# Nanobody mutations against a long-chain-fatty-acid--CoA ligase

The target is a long-chain-fatty-acid--CoA ligase from Microbacteriaceae.

Target sequence, possibly one domain of the protein: MILRAGTNVHPTEIERVLEAHPAVRGAVAFGVPDVDLGQRIEAVVDATGSDVTEERLLAWIASRLDASRRPAAVHVVASPVRDDAGKTSRRAYARRYADPGDQRG

Starting nanobody, numbered sequentially rather than by an antibody scheme: QVQLQESGGGLVQAGGSLRLSCAASGSDLEYYRYGWYRQAPGKQRELVAHSFATGYTRYADSVKGRFTISRDNAKNTVYLQMNSLKPEDTAVYYCNARRFGPDGTRLNYWGQGTQVTVSS

In silico complex, binder last:
Amino acid sequence: MILRAGTNVHPTEIERVLEAHPAVRGAVAFGVPDVDLGQRIEAVVDATGSDVTEERLLAWIASRLDASRRPAAVHVVASPVRDDAGKTSRRAYARRYADPGDQRG
Amino acid sequence: QVQLQESGGGLVQAGGSLRLSCAASGSDLEYYRYGWYRQAPGKQRELVAHSFATGYTRYADSVKGRFTISRDNAKNTVYLQMNSLKPEDTAVYYCNARRFGPDGTRLNYWGQGTQVTVSS
């Protein structure tokens, strides 16, 4: 559960939209503390074997999710984002992708 | 590799305005998250504003409604428009560019800073 600007957003809503993209092998969405929004949405995407860009994935999201549910960033990586059992730690990703000053939001 | 050069700082009276510029050079500049930070003497560096590659912008509470971050991708330049300046805005202002690479590498670049001094 991500609380963005007072709206509850389930990470799986974003993950399912990203994972519907043919280049995406797996996606994890997570909430990061944010001075304006309370939390902002970010995502990490395994696009191993593809040259897909953040810009292309953001366009894909924009046609399928309204603005209140859209990630502020999509990180394209070339490695698994979930273990073999499908498990991940959204808390660990949130810490990894936080900016200096995010704890004050 | 990214290099950042700030300009536009100076001395201004309270209530005045300044526009800071940050010229970026290097590769993949459109994928970076750009920010302005500031540091007053004896204090920790603090976030002023961020401009995300997605177009999301955010501000520290102390500057909301007075400062505006913007970016011009054609000129590879990030701006900070500072209006209604106060003496407590006096600081060295730093441009920052951050990106997370596909291998998880954190890329983090800073400019040299530009002094802003607001007299009462």

All structures and binding outcomes here are computed predictions, not measurements.

## Round 1: F52I

If F52I is tested, it should come out far behind the starting design, our first incumbent. The binder's Phe52, in CDR2, rests against the target's Arg40 and Ala72. With isoleucine there is no reliable model of the complex, so we have no new contacts to inspect. A flat ring probably fits along the arginine in a way that a branched aliphatic group cannot.

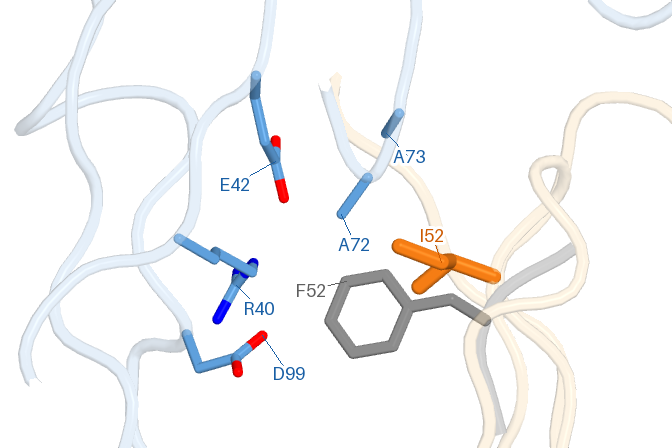
F52I near the target's Arg40 and Ala72, with the old side chain in gray, the new one in orange and target residues in blue. Each close-up shows one of several predicted models, with close polar atoms joined by dashes; the discussion ignores those that don't recur across predictions.

## Round 2: H50K

With H50K, the predicted association with the target seems to deteriorate. His50, in the binder's CDR2, lies against the target's Asp99. Lysine could in principle pair with that carboxylate, but the mutant cannot be placed with confidence. Asp99 already pairs with the binder's Arg33, Arg58 and Arg98, so another positive charge may have little to offer.

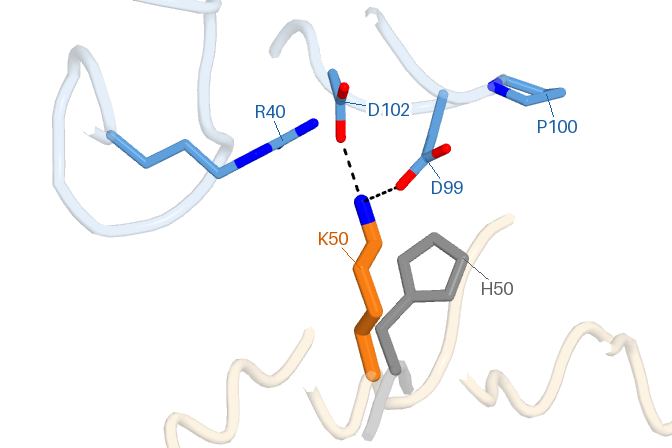
H50K beside the target's Arg40, Asp99 and Pro100.

## Round 3: R58V

The predicted change in binding for R58V is a large decrease. In the incumbent, Arg58 of CDR2 forms salt bridges with the target's Asp34, Asp99 and Asp102, touches its Asp36, and sits near the like charge of its Arg40. Valine can make no salt bridges, but the mutant's placement is uncertain, so we cannot separate the loss of arginine from a poor fit of valine.

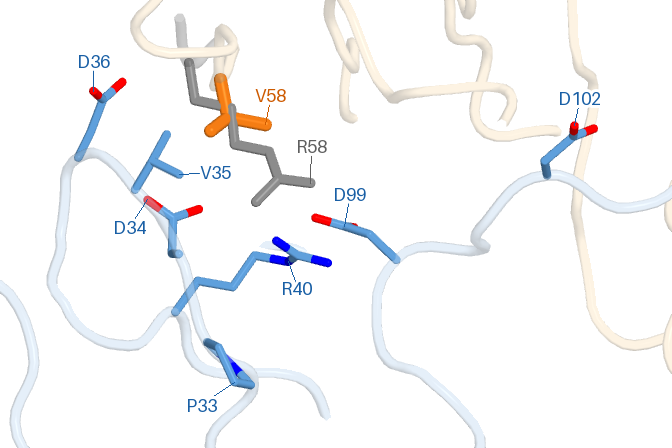
R58V among the target's Asp34, Asp36, Arg40, Asp99 and Asp102.

## Round 4: F52L

F52L is a large predicted loss for binding. Leucine replaces the ring that meets the target's Arg40 and Ala72, and no dependable pose emerges. It is hydrophobic but lacks isoleucine's beta branch, which suggests that neither greasiness nor a different branching pattern makes up for the phenyl ring.

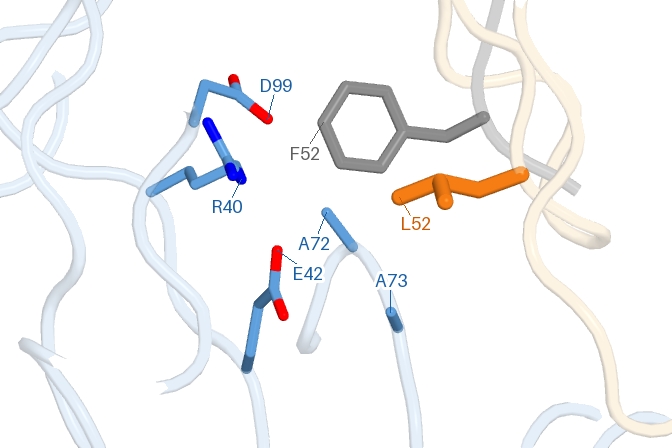
F52L with the target's Arg40, Glu42 and Ala72.

## Round 5: R33G

With R33G, the complex is expected to form far less readily. The binder's Arg33, in CDR1, bridges the target's Glu42 and Asp99 and also packs against the latter. Glycine removes the whole side chain and leaves the binding mode unresolved. I infer that these contacts are worth more than any repulsion between Arg33 and the target's nearby Arg40.

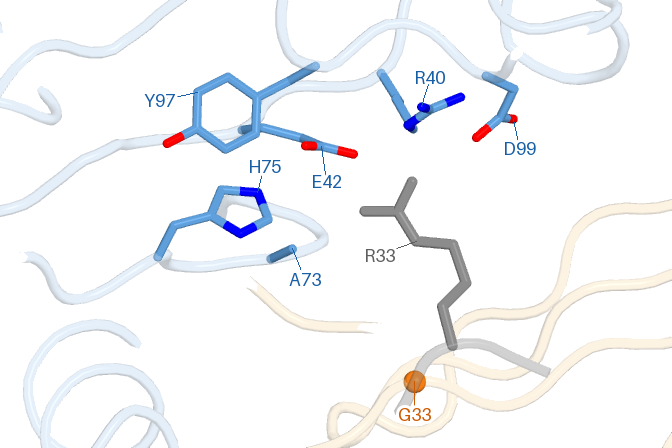
R33G facing the target's Arg40, Glu42 and Asp99.

## Round 6: Y56L

Taken on its own, Y56L appears to strongly disfavor binding in the prediction. Tyr56 of the binder's CDR2 does two jobs, hydrogen bonding to the target's Asp34 and packing against its Asp34, Leu37 and Ala72. Leucine has neither the hydroxyl nor the broad ring, and without a trustworthy structure for the mutant we cannot say which matters more.

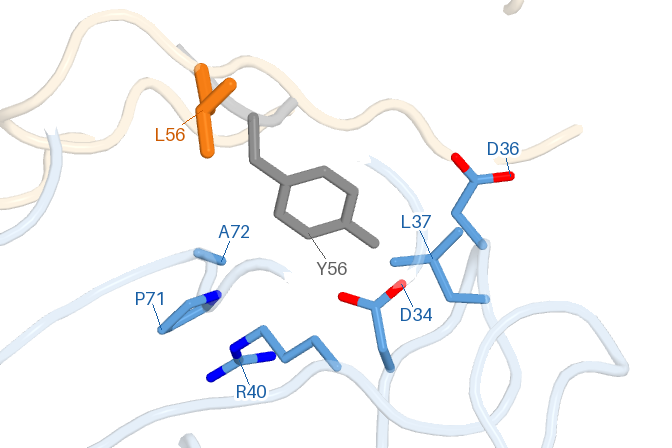
Y56L next to the target's Asp34, Leu37 and Ala72.

## Round 7: R106G

If R106G is tested, it should come out about level with the incumbent. Arg106, in the binder's CDR3, lies against the target's Arg96 and hydrogen bonds to its backbone, bringing two positive charges together. Glycine makes no persistent contact, and the binder's Arg33 also loses its salt bridge to the target's Glu42 and its packing against Asp99. Relief of repulsion may offset these losses. The mutation is not kept.

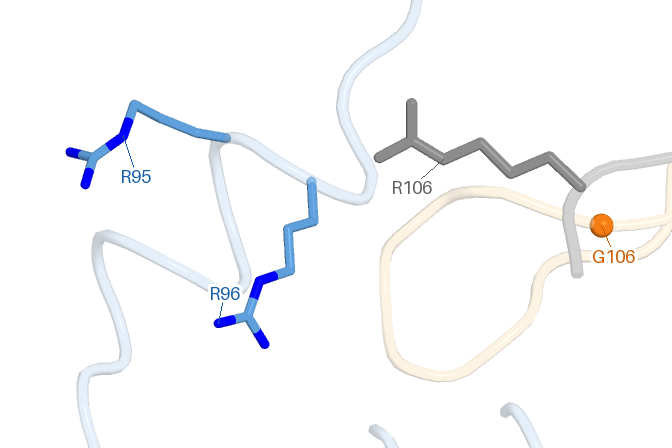
R106G alongside the target's Arg95 and Arg96.

## Round 8: F52W

With F52W, the modelled association seems to deteriorate. Tryptophan still offers an aromatic face where the binder's Phe52 meets the target's Arg40 and Ala72, and the setback is smaller than with isoleucine or leucine. The pose is again uncertain, but one reading is that aromatic character helps while the indole is too bulky.

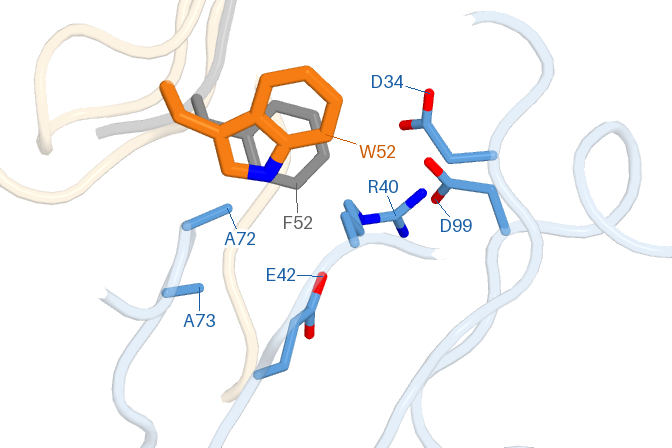
F52W near the target's Asp34, Arg40 and Ala72.

## Round 9: F52K

For F52K, the computed change in binding is a steep decrease. The ring contact with the target's Arg40 and Ala72 is given up, and no convincing arrangement replaces it. Lysine would put a flexible, positive side chain next to that arginine, plausibly adding repulsion to the loss of packing.

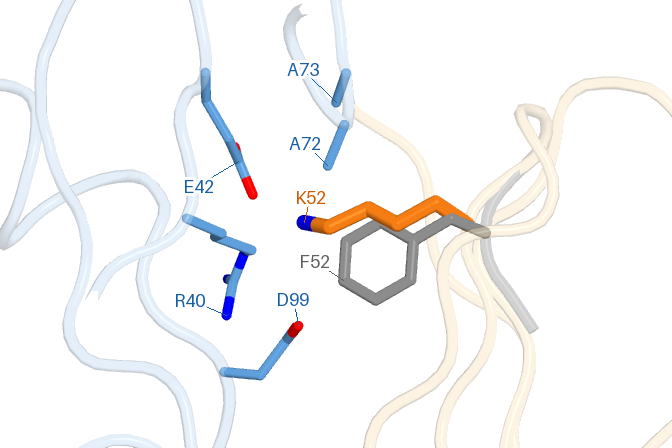
F52K laid onto the earlier design's pose, with the target's Arg40, Glu42 and Ala72.

## Round 10: H50Y

H50Y is predicted to be a large loss for binding. Tyrosine puts a longer aromatic group where the binder's His50 touches the target's Asp99, and the resulting complex is too uncertain to read. Both lysine and tyrosine reach farther than histidine, so limited room could account for both results.

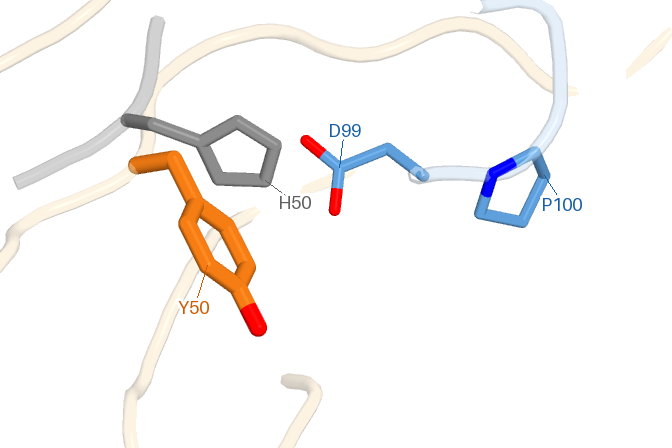
H50Y beside the target's Asp99 and Pro100.

## Round 11: T54S

With T54S, the complex is predicted to form more readily. Thr54, in the binder's CDR2, contacts the target's Leu58 and Ala72 and hydrogen bonds to the Ala72 backbone. Serine keeps all of this and adds a main-chain hydrogen bond to the same alanine. Dropping the methyl group while keeping the hydroxyl may let the loop settle more snugly.

Elsewhere, the binder's Ala53 now touches the target's Glu54, and the binder's Asp61 approaches the like-charged target Asp36. In CDR3, Pro102 loses its backbone hydrogen bond with the target's Ala78, while Arg106 no longer has its charge close to the target's Arg96. T54S is carried forward in the new incumbent.

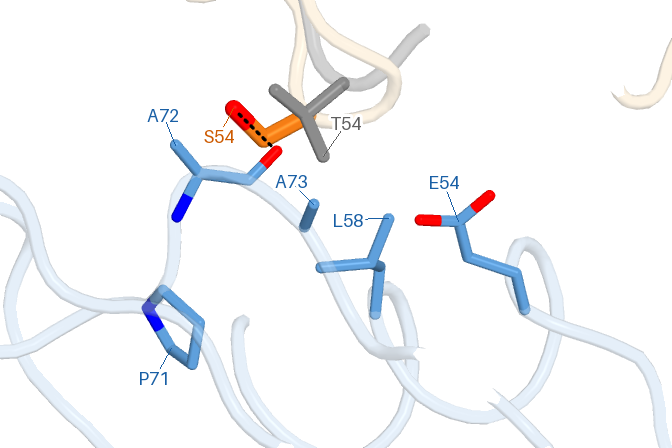
T54S with the target's Glu54, Leu58 and Ala72.

## Round 12: A53S

Taken on its own, A53S appears binding-neutral in the prediction. The binder's Ala53, in CDR2, packs against the target's Glu54, and serine exchanges that contact for a hydrogen bond. A hydroxyl and a carboxylate both give up water to pair, which may explain why the bond brings no clear gain. Alanine stays.

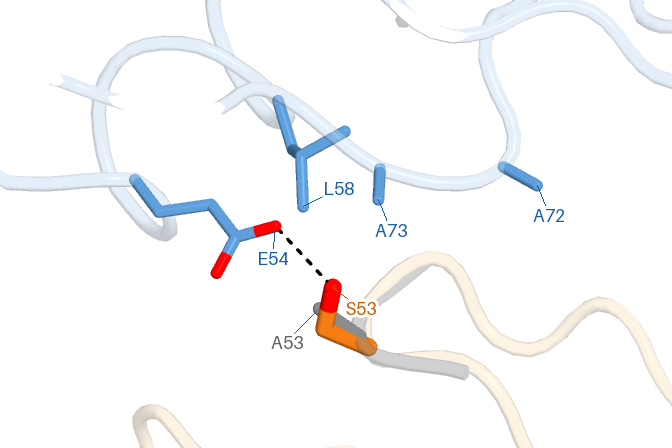
A53S near the target's Glu54 and Leu58.

## Round 13: F52A

If F52A is tested, it should fall far behind the incumbent. Alanine cuts away the ring that covers the target's Arg40 and Ala72, and the binder finds no well-defined position. Since a methyl group is unlikely to clash, this suggests that the ring itself contributes to the interface.

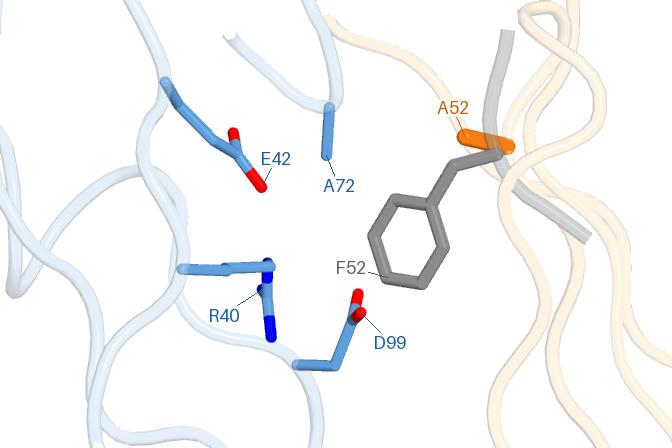
F52A laid onto the earlier design's pose, near the target's Arg40 and Ala72.

## Round 14: Y56G

With Y56G, the predicted association seems to deteriorate sharply. Glycine cannot supply tyrosine's hydrogen bond to the target's Asp34 or its packing against Asp34, Leu37 and Ala72, and it may also loosen CDR2. There is no reliable pose to check, but together with Y56L the result points to a need for the tyrosine side chain.

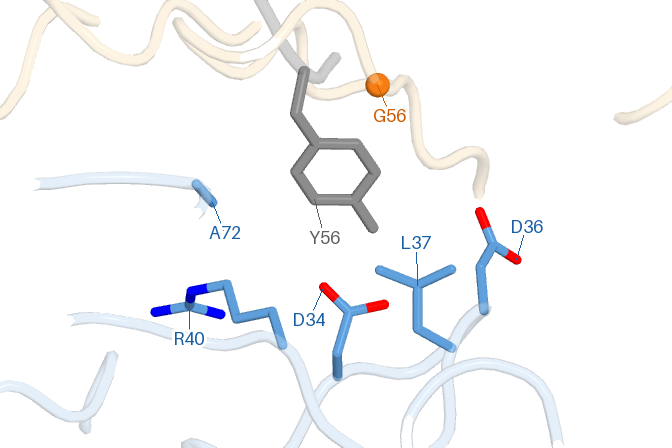
Y56G by the target's Asp34, Leu37 and Ala72.

## Round 15: R58Y

The expected change in binding for R58Y is a large decrease. The incumbent's Arg58 still pairs with the target's Asp34, Asp99 and Asp102, close to its Arg40. Tyrosine removes the charge and introduces a rigid ring, and the mutant has no credible docked structure. Like valine, it may be a poor match for such polar surroundings.

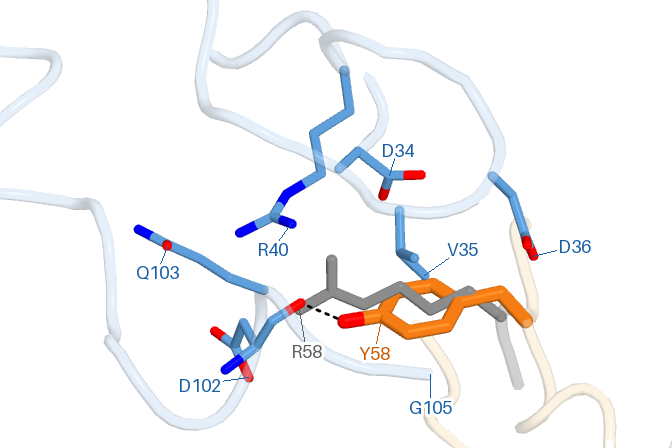
R58Y among the target's Asp34, Asp36, Arg40 and Asp102.

## Round 16: R58S

R58S is a large predicted gain for binding. Serine gives up the salt bridges to the target's Asp34, Asp99 and Asp102, avoids arginine's repulsion with the target's Arg40, and simply rests against its Asp36.

The pose also shifts. The binder's Arg98 gains a hydrogen bond to the backbone of the target's Tyr97, though it now approaches Arg40, and the binder's Pro102 recovers its backbone bond with the target's Ala78. Meanwhile the binder's Arg33 loses its salt bridge to the target's Glu42, and the binder's His50 and Ala53 stop packing against the target's Asp99 and Glu54, respectively.

Valine and tyrosine also remove the charge, so lost salt bridges alone cannot explain their results. A small polar side chain may permit a seating against the target's acidic loop that bulkier, more hydrophobic ones prevent, although the contacts do not fully explain so large a gain. R58S joins T54S in the incumbent.

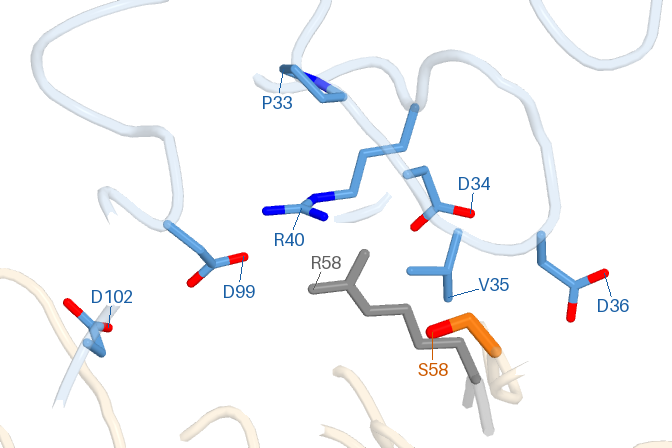
R58S with the target's Asp34, Val35, Asp36, Arg40 and Asp99.

## Round 17: F100M

With F100M, the complex is expected to form less readily. Phe100, in the binder's CDR3, lies against the target's His75 and Tyr97. Methionine keeps both partners and also reaches the target's Arg96, while the binder's Arg98 gains a hydrogen bond to the backbone of the target's Ala98 and moves clear of Arg40. These changes look helpful and do not explain the loss. Perhaps a rigid ring suits two aromatic neighbors better than a flexible chain does. Phenylalanine stays.

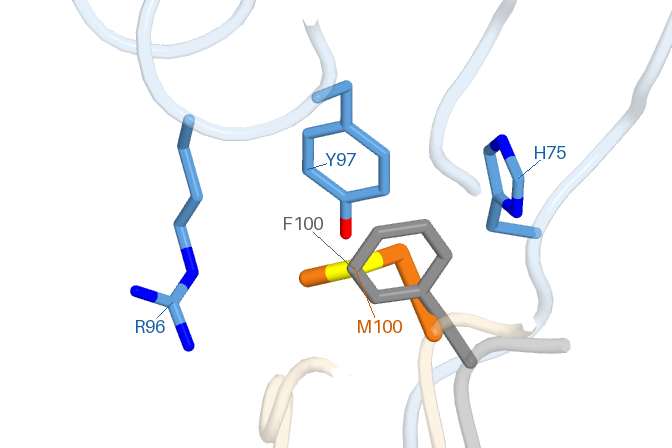
F100M against the target's His75, Arg96 and Tyr97.

## Round 18: G101A

Taken on its own, G101A appears to leave predicted binding about the same. The binder's Gly101, in CDR3, only grazes the target's Val76 and Val77, and alanine just brushes Val76. The binder's Arg106 loses a hydrogen bond to the backbone of the target's Ala98 at no evident cost. The added methyl probably has too little to pack against, and it is not kept.

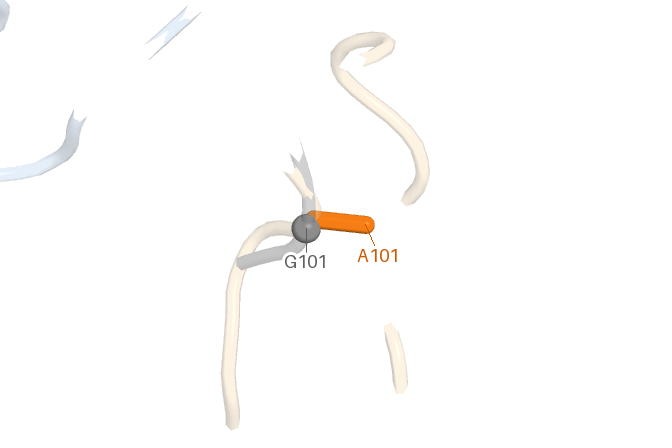
G101A, with no target residue close enough to be drawn.

## The resulting design

The best design overall carries T54S and R58S, and is predicted to bind far better than the starting nanobody.

Final sequence: QVQLQESGGGLVQAGGSLRLSCAASGSDLEYYRYGWYRQAPGKQRELVAHSFASGYTSYADSVKGRFTISRDNAKNTVYLQMNSLKPEDTAVYYCNARRFGPDGTRLNYWGQGTQVTVSS

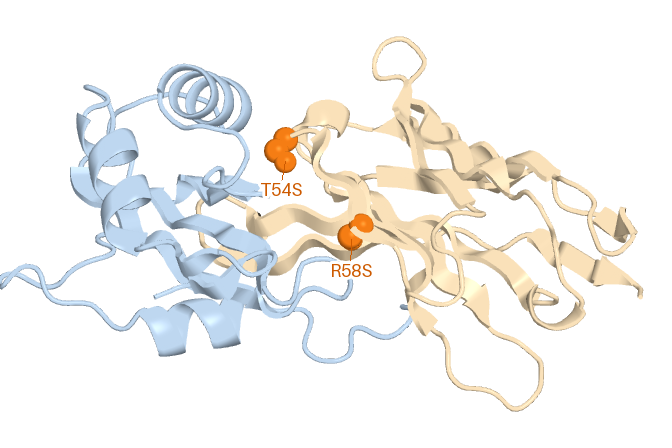
The whole final complex, with the target in pale blue, the binder in pale orange and the side chains changed by T54S and R58S as orange spheres.

## What this target wants from a binder

The predictions favor aromatic side chains at three binder positions. Phe52 covers the target's Arg40 and Ala72, and outperforms the aliphatic, charged, smaller and larger replacements tried. Tyr56 packs against the target's Leu37 and Ala72 while hydrogen bonding to its Asp34. Phe100 meets the target's His75 and Tyr97, where methionine is a poorer substitute.

Around the CDR2 rings, the predictions favor small polar residues: Ser54 against the backbone of the target's Ala72, and Ser58 against its Asp36. Valine and tyrosine are to be avoided at binder position 58, as are lysine and tyrosine in place of His50.

Positive charge seems useful only where it is well placed. The binder's Arg33 and Arg98 pair with the target's Asp99, and framework Lys64 with the target's Asp36, though only Arg33 is probed by mutation, and removing it is heavily disfavored. Binder positions 53, 101 and 106 each tolerate the one substitution tried. Above all, the predictions caution against choosing a side chain by its contacts alone, since at position 58 serine is strongly preferred to an arginine surrounded by salt-bridge partners.